Substitutions in a nanobody against a putative quinol monooxygenase

The site on this putative quinol monooxygenase from Actinomycetes posed a problem of mixed chemistry. Across its helices, strands and loops, nonpolar side chains lay among glutamates, small hydroxyl-bearing residues and backbone groups. A binder had to cover the oily parts without leaving polar atoms buried and unpaired.

Target sequence: MILITKFHARSNEAAAELRRRLLTTAASVPAETGNLGYEVCELEGRPEILYVVESWQTAVDAAGHVRRMEESGAIAGVLPLLAEPLSTTTLDTIPGERSS

Starting nanobody, 125 residues: QVQLVESGGGSVQAGGSLRLSCAASGRTISNYIVAWFRQAPGKERENVAVIFPGSGRTYYAESVKGRFTISRDNAKNTVYLQMNSLKPEDTAVYYCAAFRLLPEPDDDPDVNDYWGQGTQVTVSS

The two are predicted to dock like this:
Amino acid sequence: MILITKFHARSNEAAAELRRRLLTTAASVPAETGNLGYEVCELEGRPEILYVVESWQTAVDAAGHVRRMEESGAIAGVLPLLAEPLSTTTLDTIPGERSS
Amino acid sequence: QVQLVESGGGSVQAGGSLRLSCAASGRTISNYIVAWFRQAPGKERENVAVIFPGSGRTYYAESVKGRFTISRDNAKNTVYLQMNSLKPEDTAVYYCAAFRLLPEPDDDPDVNDYWGQGTQVTVSS
């Protein structure tokens, strides 16, 4: 399962702090159960808009990560940096390389 | 679909109190994060308070901590912002927003947050 979360920073200064916080998280997430990837990205041409692309083995693993982020205060800590509430899209992978 | 309507704004003298309401319709918001934002003229919009679903954990901006209290009444599908010891610096349009950290199957895939139209709070010295 894939999560894509948009973080629209309210200013360039907020974007810089947001990048720092997200990269700190990205360093620790690979050790979490079921994590298959965690990428911090910025929108081409709009560096104040950041996306985090996450891959998880199961929906339970992804939900566990999100709960830990809420409980640690990480979600609450980034909300003041945003121009709008963060938003997450959940995707299922369509197998595109099957040769059968 | 969720529709949010703020109410309870108005004019008050410094040191006074107001209680804002954010009433939701169309869908229950009991499993939504609800946040209050404010925007003063010429300033960036800022988050002032958040309430999380389930645990009811709250967050406050440092500028309002100890003076503002966010609360949720799921039976009324409503979130409140109690604002005490108001200062002229609290003058702004106040907006509520509702969102979830993880989308549910019944969410509109093109809409991840809902906003009210705002309510004016004016604090005179």
């Amino acid at each position: 399962m894939i999560l894509i979360t948009k973080f629209h920073a309210r200013s360039n200064e907020a974007a810089a702090e947001l990048r720092r916080r997200l990269l700190t998280t990205a360093a620790s997430v690979p050790a979490e159960t079921g994590n298959l990837g965690y990428e911090v990205c910025e929108l081409e041409g709009r560096p104040e808009i950041l996306y985090v692309v996450e891959s998880w083995q199961t929906a339970v693993d992804a939900a566990g990560h999100v709960r830990r982020m809420e409980e640690s205060g990480a979600i609450a800590g980034v909300l003041p940096l945003l121009a709008e509430p963060l938003s997450t899209t959940t995707l299922d992978t369509i197998p595109g390389e099957r040769s059968s | 679909q969720v529709q949010l309507v703020e109410s309870g704004g108005g004019s008050v003298q410094a040191g006074g109190s107001l209680r804002l309401s954010c009433a939701a319709s169309g869908r229950t918001i009991s499993n939504y994060i609800v946040a209050w934002f404010r925007q003063a003229p010429g300033k960036e919009r800022e988050n002032v308070a958040v309430i999380f679903p389930g645990s009811g954990r709250t967050y406050y901006a440092e500028s309002v901590k100890g003076r503002f209290t966010i609360s949720r009444d799921n039976a009324k599908n409503t979130v409140y912002l109690q604002m005490n010891s108001l200062k002229p610096e609290d003058t702004a349009v106040y907006y509520c927003a509702a969102f979830r950290l993880l989308p549910e199957p019944d969410d509109d895939p093109d809409v991840n947050d809902y906003w009210g139209q705002g309510t004016q709070v004016t604090v005179s010295s």

Residues are numbered sequentially along each chain, with no antibody numbering scheme, and every substitution was in the binder. All structures and binding changes here were computed by a predictive model, and none was measured. Each design was built on the current lead, initially the starting nanobody, and compared with it.

1. The first design, R100G/E104D/V111T, changed CDR3 residues that had no steady contact with the target. With these substitutions, the binder was predicted to bind much less tightly, and the starting nanobody remained the lead. The model could not place the variant reliably, and the old contacts offered no explanation. Glycine may have made the loop too flexible, but the three effects could not be separated.

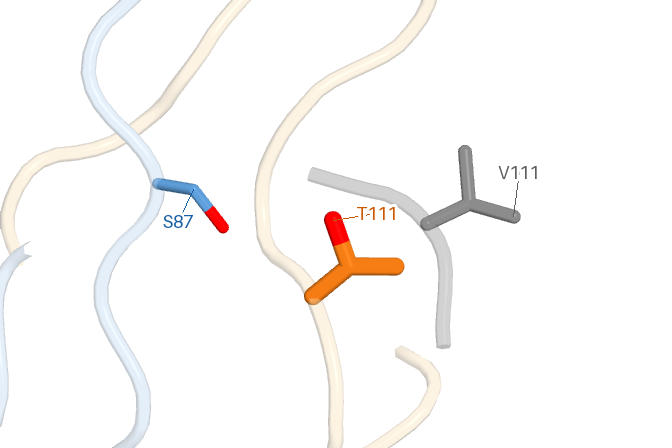
V111T near target S87, with the old side chain in gray, the new one in orange and the target in blue. In every panel, a dashed line is a polar contact in that particular model; the description keeps to bonds found in a majority of the models.

2. In F52Y/L102A/D113V, the CDR2 residue F52 had rested against target E70, I75 and A76. In CDR3, L102 had touched target L3, A63 and V66, and D113 had touched P85. Against the current lead, the variant lost on predicted affinity and was dropped. Its position on the target was uncertain. Alanine could have left a nonpolar patch uncovered, or the tyrosine hydroxyl could have lacked a partner, but neither substitution was tested alone.

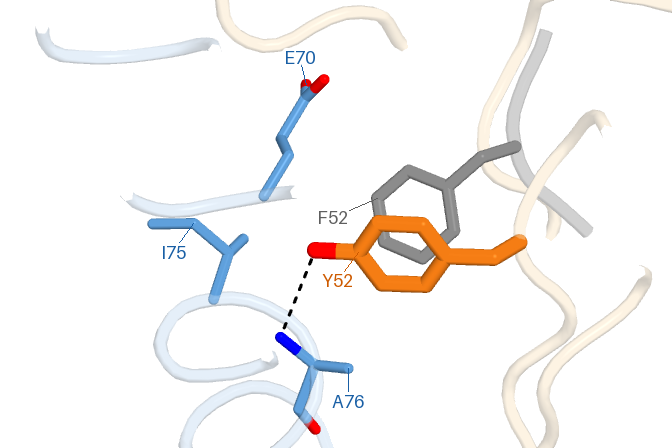
F52Y with target E70, I75 and A76.

3. L102M replaced only the leucine that met target L3, A63 and V66. The computed verdict was a neutral change, so the lead stayed as it was. Methionine kept L3 and V66 but no longer reached A63, and the backbone of binder L101 lost its hydrogen bond to target T88. A flexible nonpolar chain of similar size apparently served about as well as leucine.

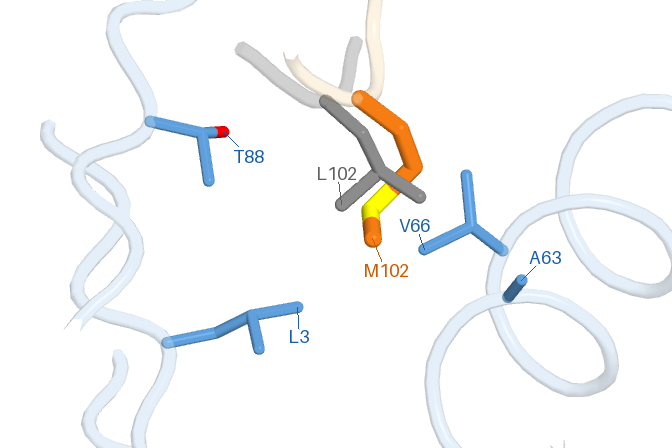
L102M with target L3, A63, V66 and T88.

4. Y59M/L102Y/P103V altered that leucine again, along with CDR2 residue Y59, which lay against target A76 and P80, and P103, which only grazed target T88 and T90. With these substitutions in place, predicted binding fell, and the design was set aside. No dependable complex emerged. Tyrosine may have been too bulky at 102, although losing the ring at 59 or the proline's restraint on CDR3 could also have mattered.

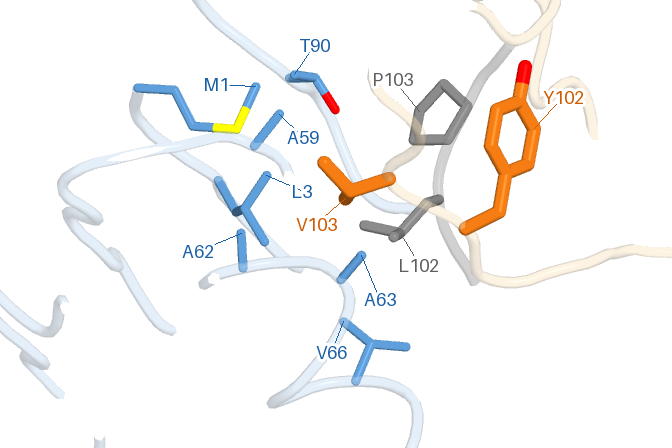
L102Y and P103V with target M1, L3, A59, A62, A63, V66 and T90.

5. D113Q changed the CDR3 aspartate that touched target P85, next to the acidic E84. The binder bearing D113Q outperformed the current lead in the prediction and replaced it. Glutamine kept the contact and added a hydrogen bond to the backbone of P85, while binder N112 lost its hydrogen bond to target S87. The likely advantage was that an amide can donate a hydrogen bond to a backbone carbonyl, which a charged aspartate cannot. Removing a negative charge near E84 may also have helped.

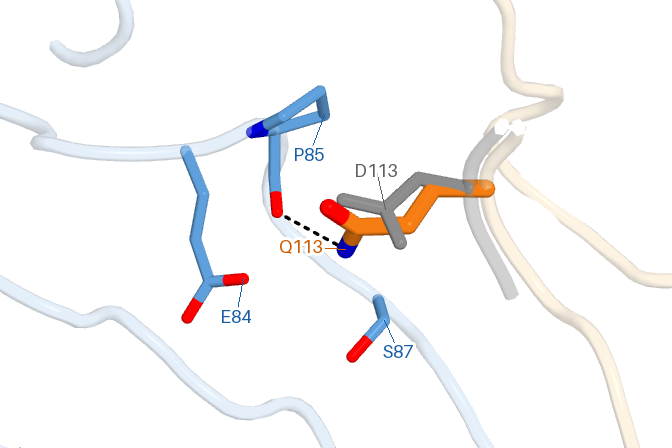
D113Q with target E84, P85 and S87.

6. L102M was tried again, now alongside Q113, with the leucine still touching target L3, A63 and V66. The binder was expected to bind about as tightly as before, and the substitution was not kept. Methionine again held L3 and V66 without A63, while binder P103 settled against target T88. The two nonpolar side chains seemed nearly interchangeable here.

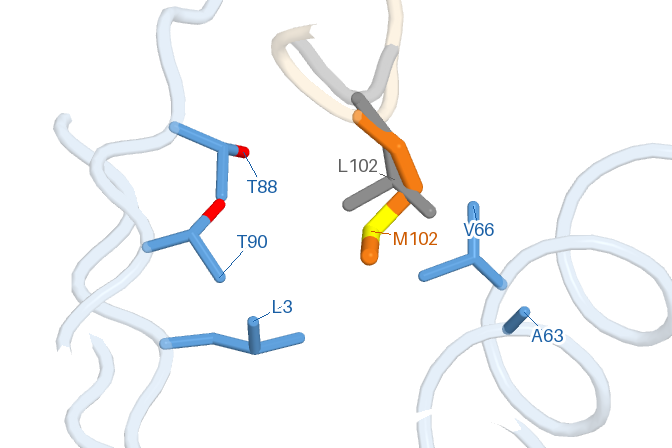
L102M with target L3, A63, V66, T88 and T90.

7. V50I/F52R/Y59M remodelled CDR2. V50 had touched target L79, F52 had covered E70, I75, A76 and L79, and Y59 had met A76. Against the current lead, this variant lost heavily on computed affinity and was discarded. The model found no convincing arrangement for it. Arginine might in principle have paired with E70, but it also brought a charge to a largely nonpolar patch. That mismatch was plausible, though the other substitutions shared the suspicion.

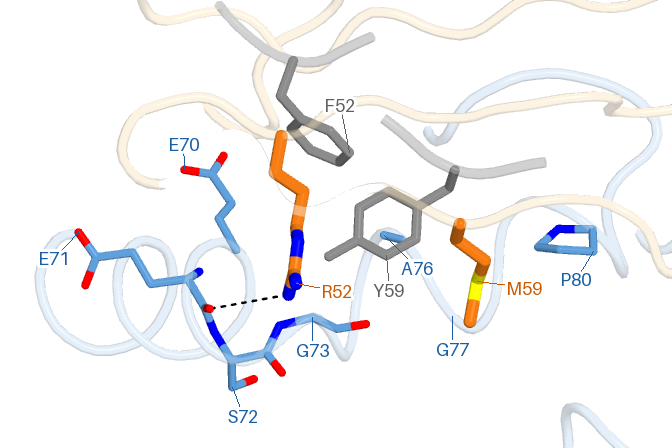
F52R and Y59M with target E70, E71, S72, G73, A76, G77 and P80.

8. Q113E replaced the glutamine that lay against target P85 and hydrogen-bonded to its backbone. In predicted terms this was a large setback, and Q113 stayed. The variant had no reliable binding geometry. Glutamate has almost the shape of glutamine, but it cannot donate that bond and is negatively charged. Since glutamine had also beaten aspartate, its neutral amide probably mattered more than its length.

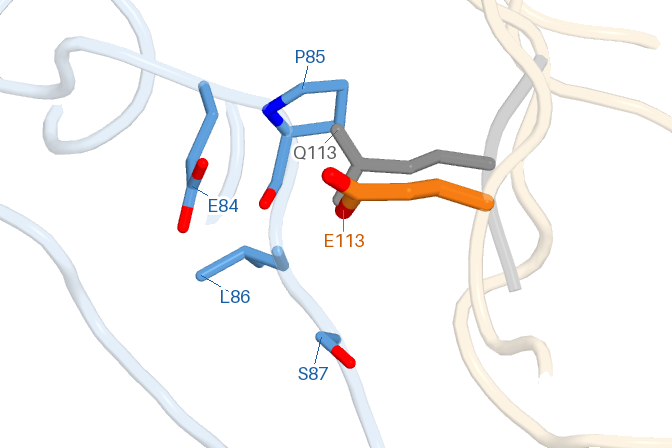
Q113E with target E84, P85, L86 and S87.

9. F99L exchanged the CDR3 ring that touched target L79 and P85 for a smaller, branched side chain. With F99L in place, modelled binding fell sharply, so phenylalanine was retained. The model could not settle on a complex. Nonpolar character alone seemed insufficient: the broad ring probably spanned the leucine and proline in a way that the replacement could not.

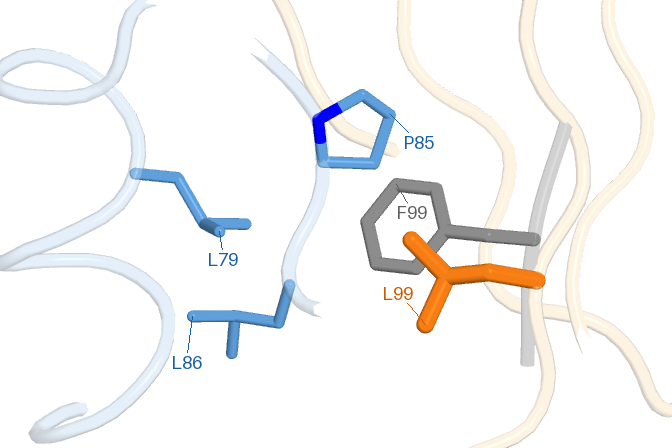
F99L with target L79, P85 and L86.

10. In V50L/R57K/A97F, V50 had touched target L79, CDR2 residue R57 had hydrogen-bonded to the backbone of target E70, and A97 at the base of CDR3 had met P85. The binder bearing these substitutions was predicted to underperform the current lead by a wide margin and was dropped. No trustworthy placement was found. Phenylalanine may have crowded a space suited to alanine, and lysine offers fewer hydrogen-bonding options than arginine, but no single cause was established.

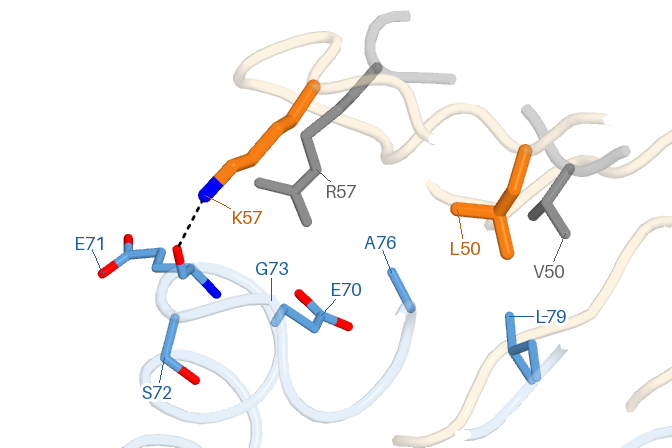
R57K and V50L with target E70, E71, S72, G73, A76 and L79.

11. F52I changed only the ring that covered target E70, I75, A76 and L79. With F52I, the binder appeared in the model to bind less tightly, and the lead was unchanged. Isoleucine reached only A76. Binder R45 and R57 lost their hydrogen bonds to the backbone of target A83 and E70, respectively, and A97 left P85, although F99 and L101 gained contact with target L86. The ring probably both covered the helical surface and helped to seat the rest of the binder.

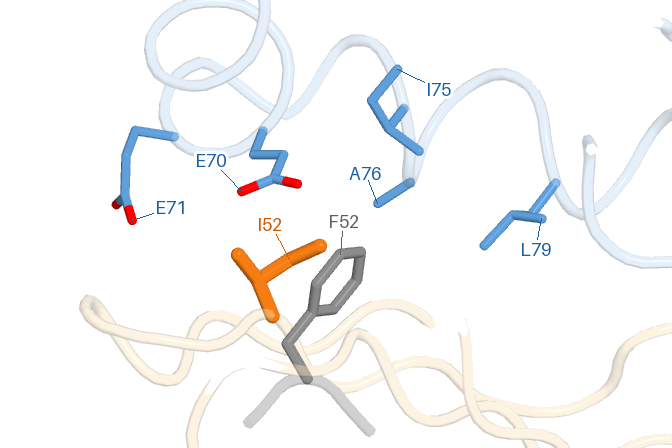
F52I with target E70, E71, I75, A76 and L79.

12. I33P changed a CDR1 residue with no steady target contact. Against the current lead, the variant won on predicted affinity and became the new lead. Proline made no steady contact either. Binder F99 and L101 gained target L86, while R57 lost its hydrogen bond to E70, and L101 lost both its contact with E70 and its backbone bond to T88. These shifts did not clearly explain the gain. Proline may have restrained the backbone and influenced neighbouring loops.

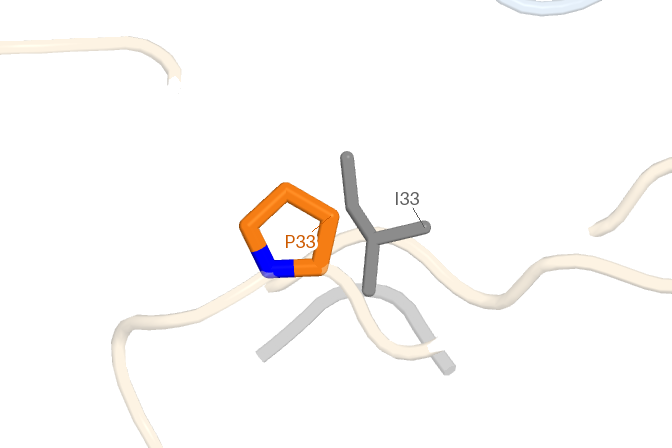
I33P, with no target residue close enough to be drawn.

13. T28S/L102M/N112F combined a CDR1 substitution and two in CDR3. T28 had no steady contact, L102 touched target A63 and V66, and N112 lay against target S87 and hydrogen-bonded to T89. The computed result was an improvement, and all three were carried forward. S28 still had no steady contact, M102 added T90, and F112 lay against S87 and T88, giving up the hydrogen bond. Binder R57 formed a salt bridge with target E70, L101 regained E70 and P103 met T88, while F99 and L101 left L86. Better coverage of the target strand was a plausible reason. L102M had been neutral in earlier leads, but no substitution was isolated in this one.

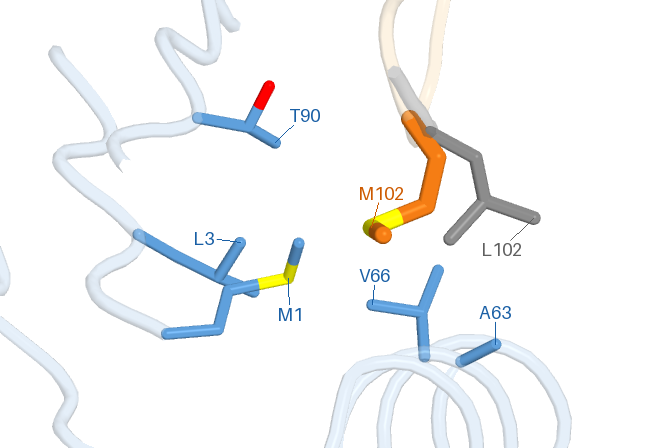
L102M with target M1, L3, A63, V66 and T90.

14. F52L replaced the phenylalanine that now touched target E70 and I75. With F52L in place, predicted binding dropped steeply, and the substitution was rejected. Leucine kept only E70. The R57 salt bridge disappeared, as did the contacts of binder E44 with target R10 and binder Y59 with target G73, though F112 gained T89. As with isoleucine, a branched chain seemed unable to replace the ring's reach to I75 or its support for nearby contacts.

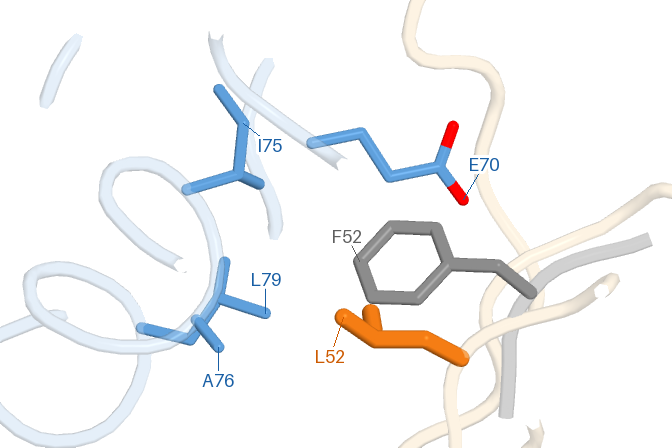
F52L with target E70, I75, A76 and L79.

15. F52L/A97L/F112G changed that same ring, the alanine against target P85, and the phenylalanine against target S87 and T88. The binder bearing this set fell far short of the current lead in the prediction and was not kept. Its placement was unresolved. F52L had been costly alone and might have sufficed, so crowding at 97 and lost coverage at 112 remained only possibilities.

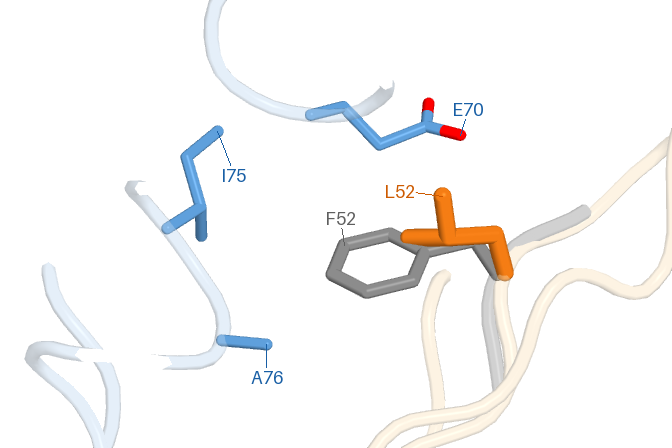
F52L with target E70, I75 and A76, shown with the variant overlaid on the earlier design's pose.

16. L101S changed the CDR3 leucine that touched target V66, E70 and I75. With L101S, the binder was expected to bind far less tightly, and leucine stayed. The model gave no credible complex. Small, polar serine probably left V66 and I75 uncovered, forfeiting the benefit of shielding them from water.

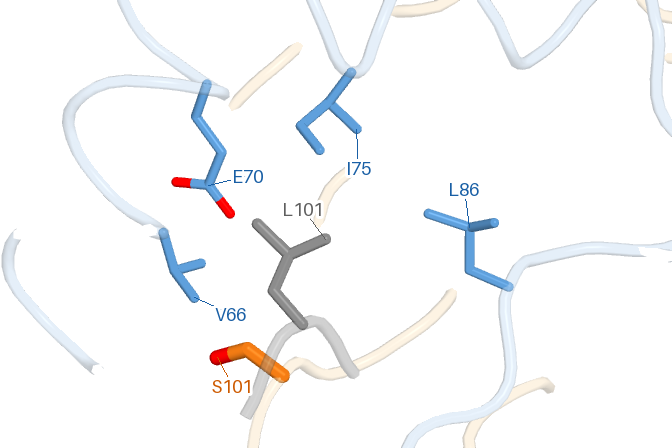
L101S with target V66, E70, I75 and L86.

The best design overall was design 13, which carried T28S/I33P/L102M/N112F/D113Q. Its predicted binding was far better than that of the starting nanobody, and its interface was modelled with confidence.

Final sequence: QVQLVESGGGSVQAGGSLRLSCAASGRSISNYPVAWFRQAPGKERENVAVIFPGSGRTYYAESVKGRFTISRDNAKNTVYLQMNSLKPEDTAVYYCAAFRLMPEPDDDPDVFQYWGQGTQVTVSS

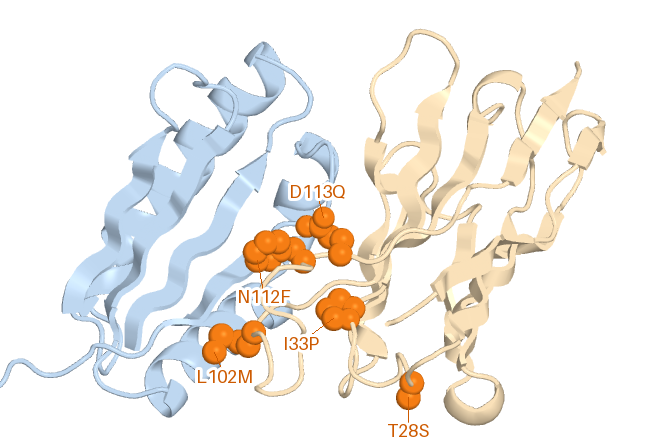
The whole final complex, with the target in pale blue, the binder in pale orange and the side chains that differ from the start as orange spheres.

The predictions favored nonpolar coverage of the target's helices: phenylalanine at binder position 52 against E70 and I75, phenylalanine at 99 across L79 and P85, and leucine at 101 against V66 and I75. Position 102 accepted leucine or methionine. At 113 they favored glutamine, a neutral donor that finally bonded to both the backbone of target P85 and S87. Proline at 33 helped without steady target contact.

Support was less direct for binder F112 on the target strand, R57 paired with target E70, Y59 against G73 and A76, and the small A97 beside P85, since these were changed only in combinations. Binder framework residues F37, R45 and W115 met the target's A83 to P85 loop but were never varied. The clearest things to avoid, by these predictions, were branched aliphatic replacements for the rings at 52 and 99, a small polar residue at 101, and a negative charge at 113.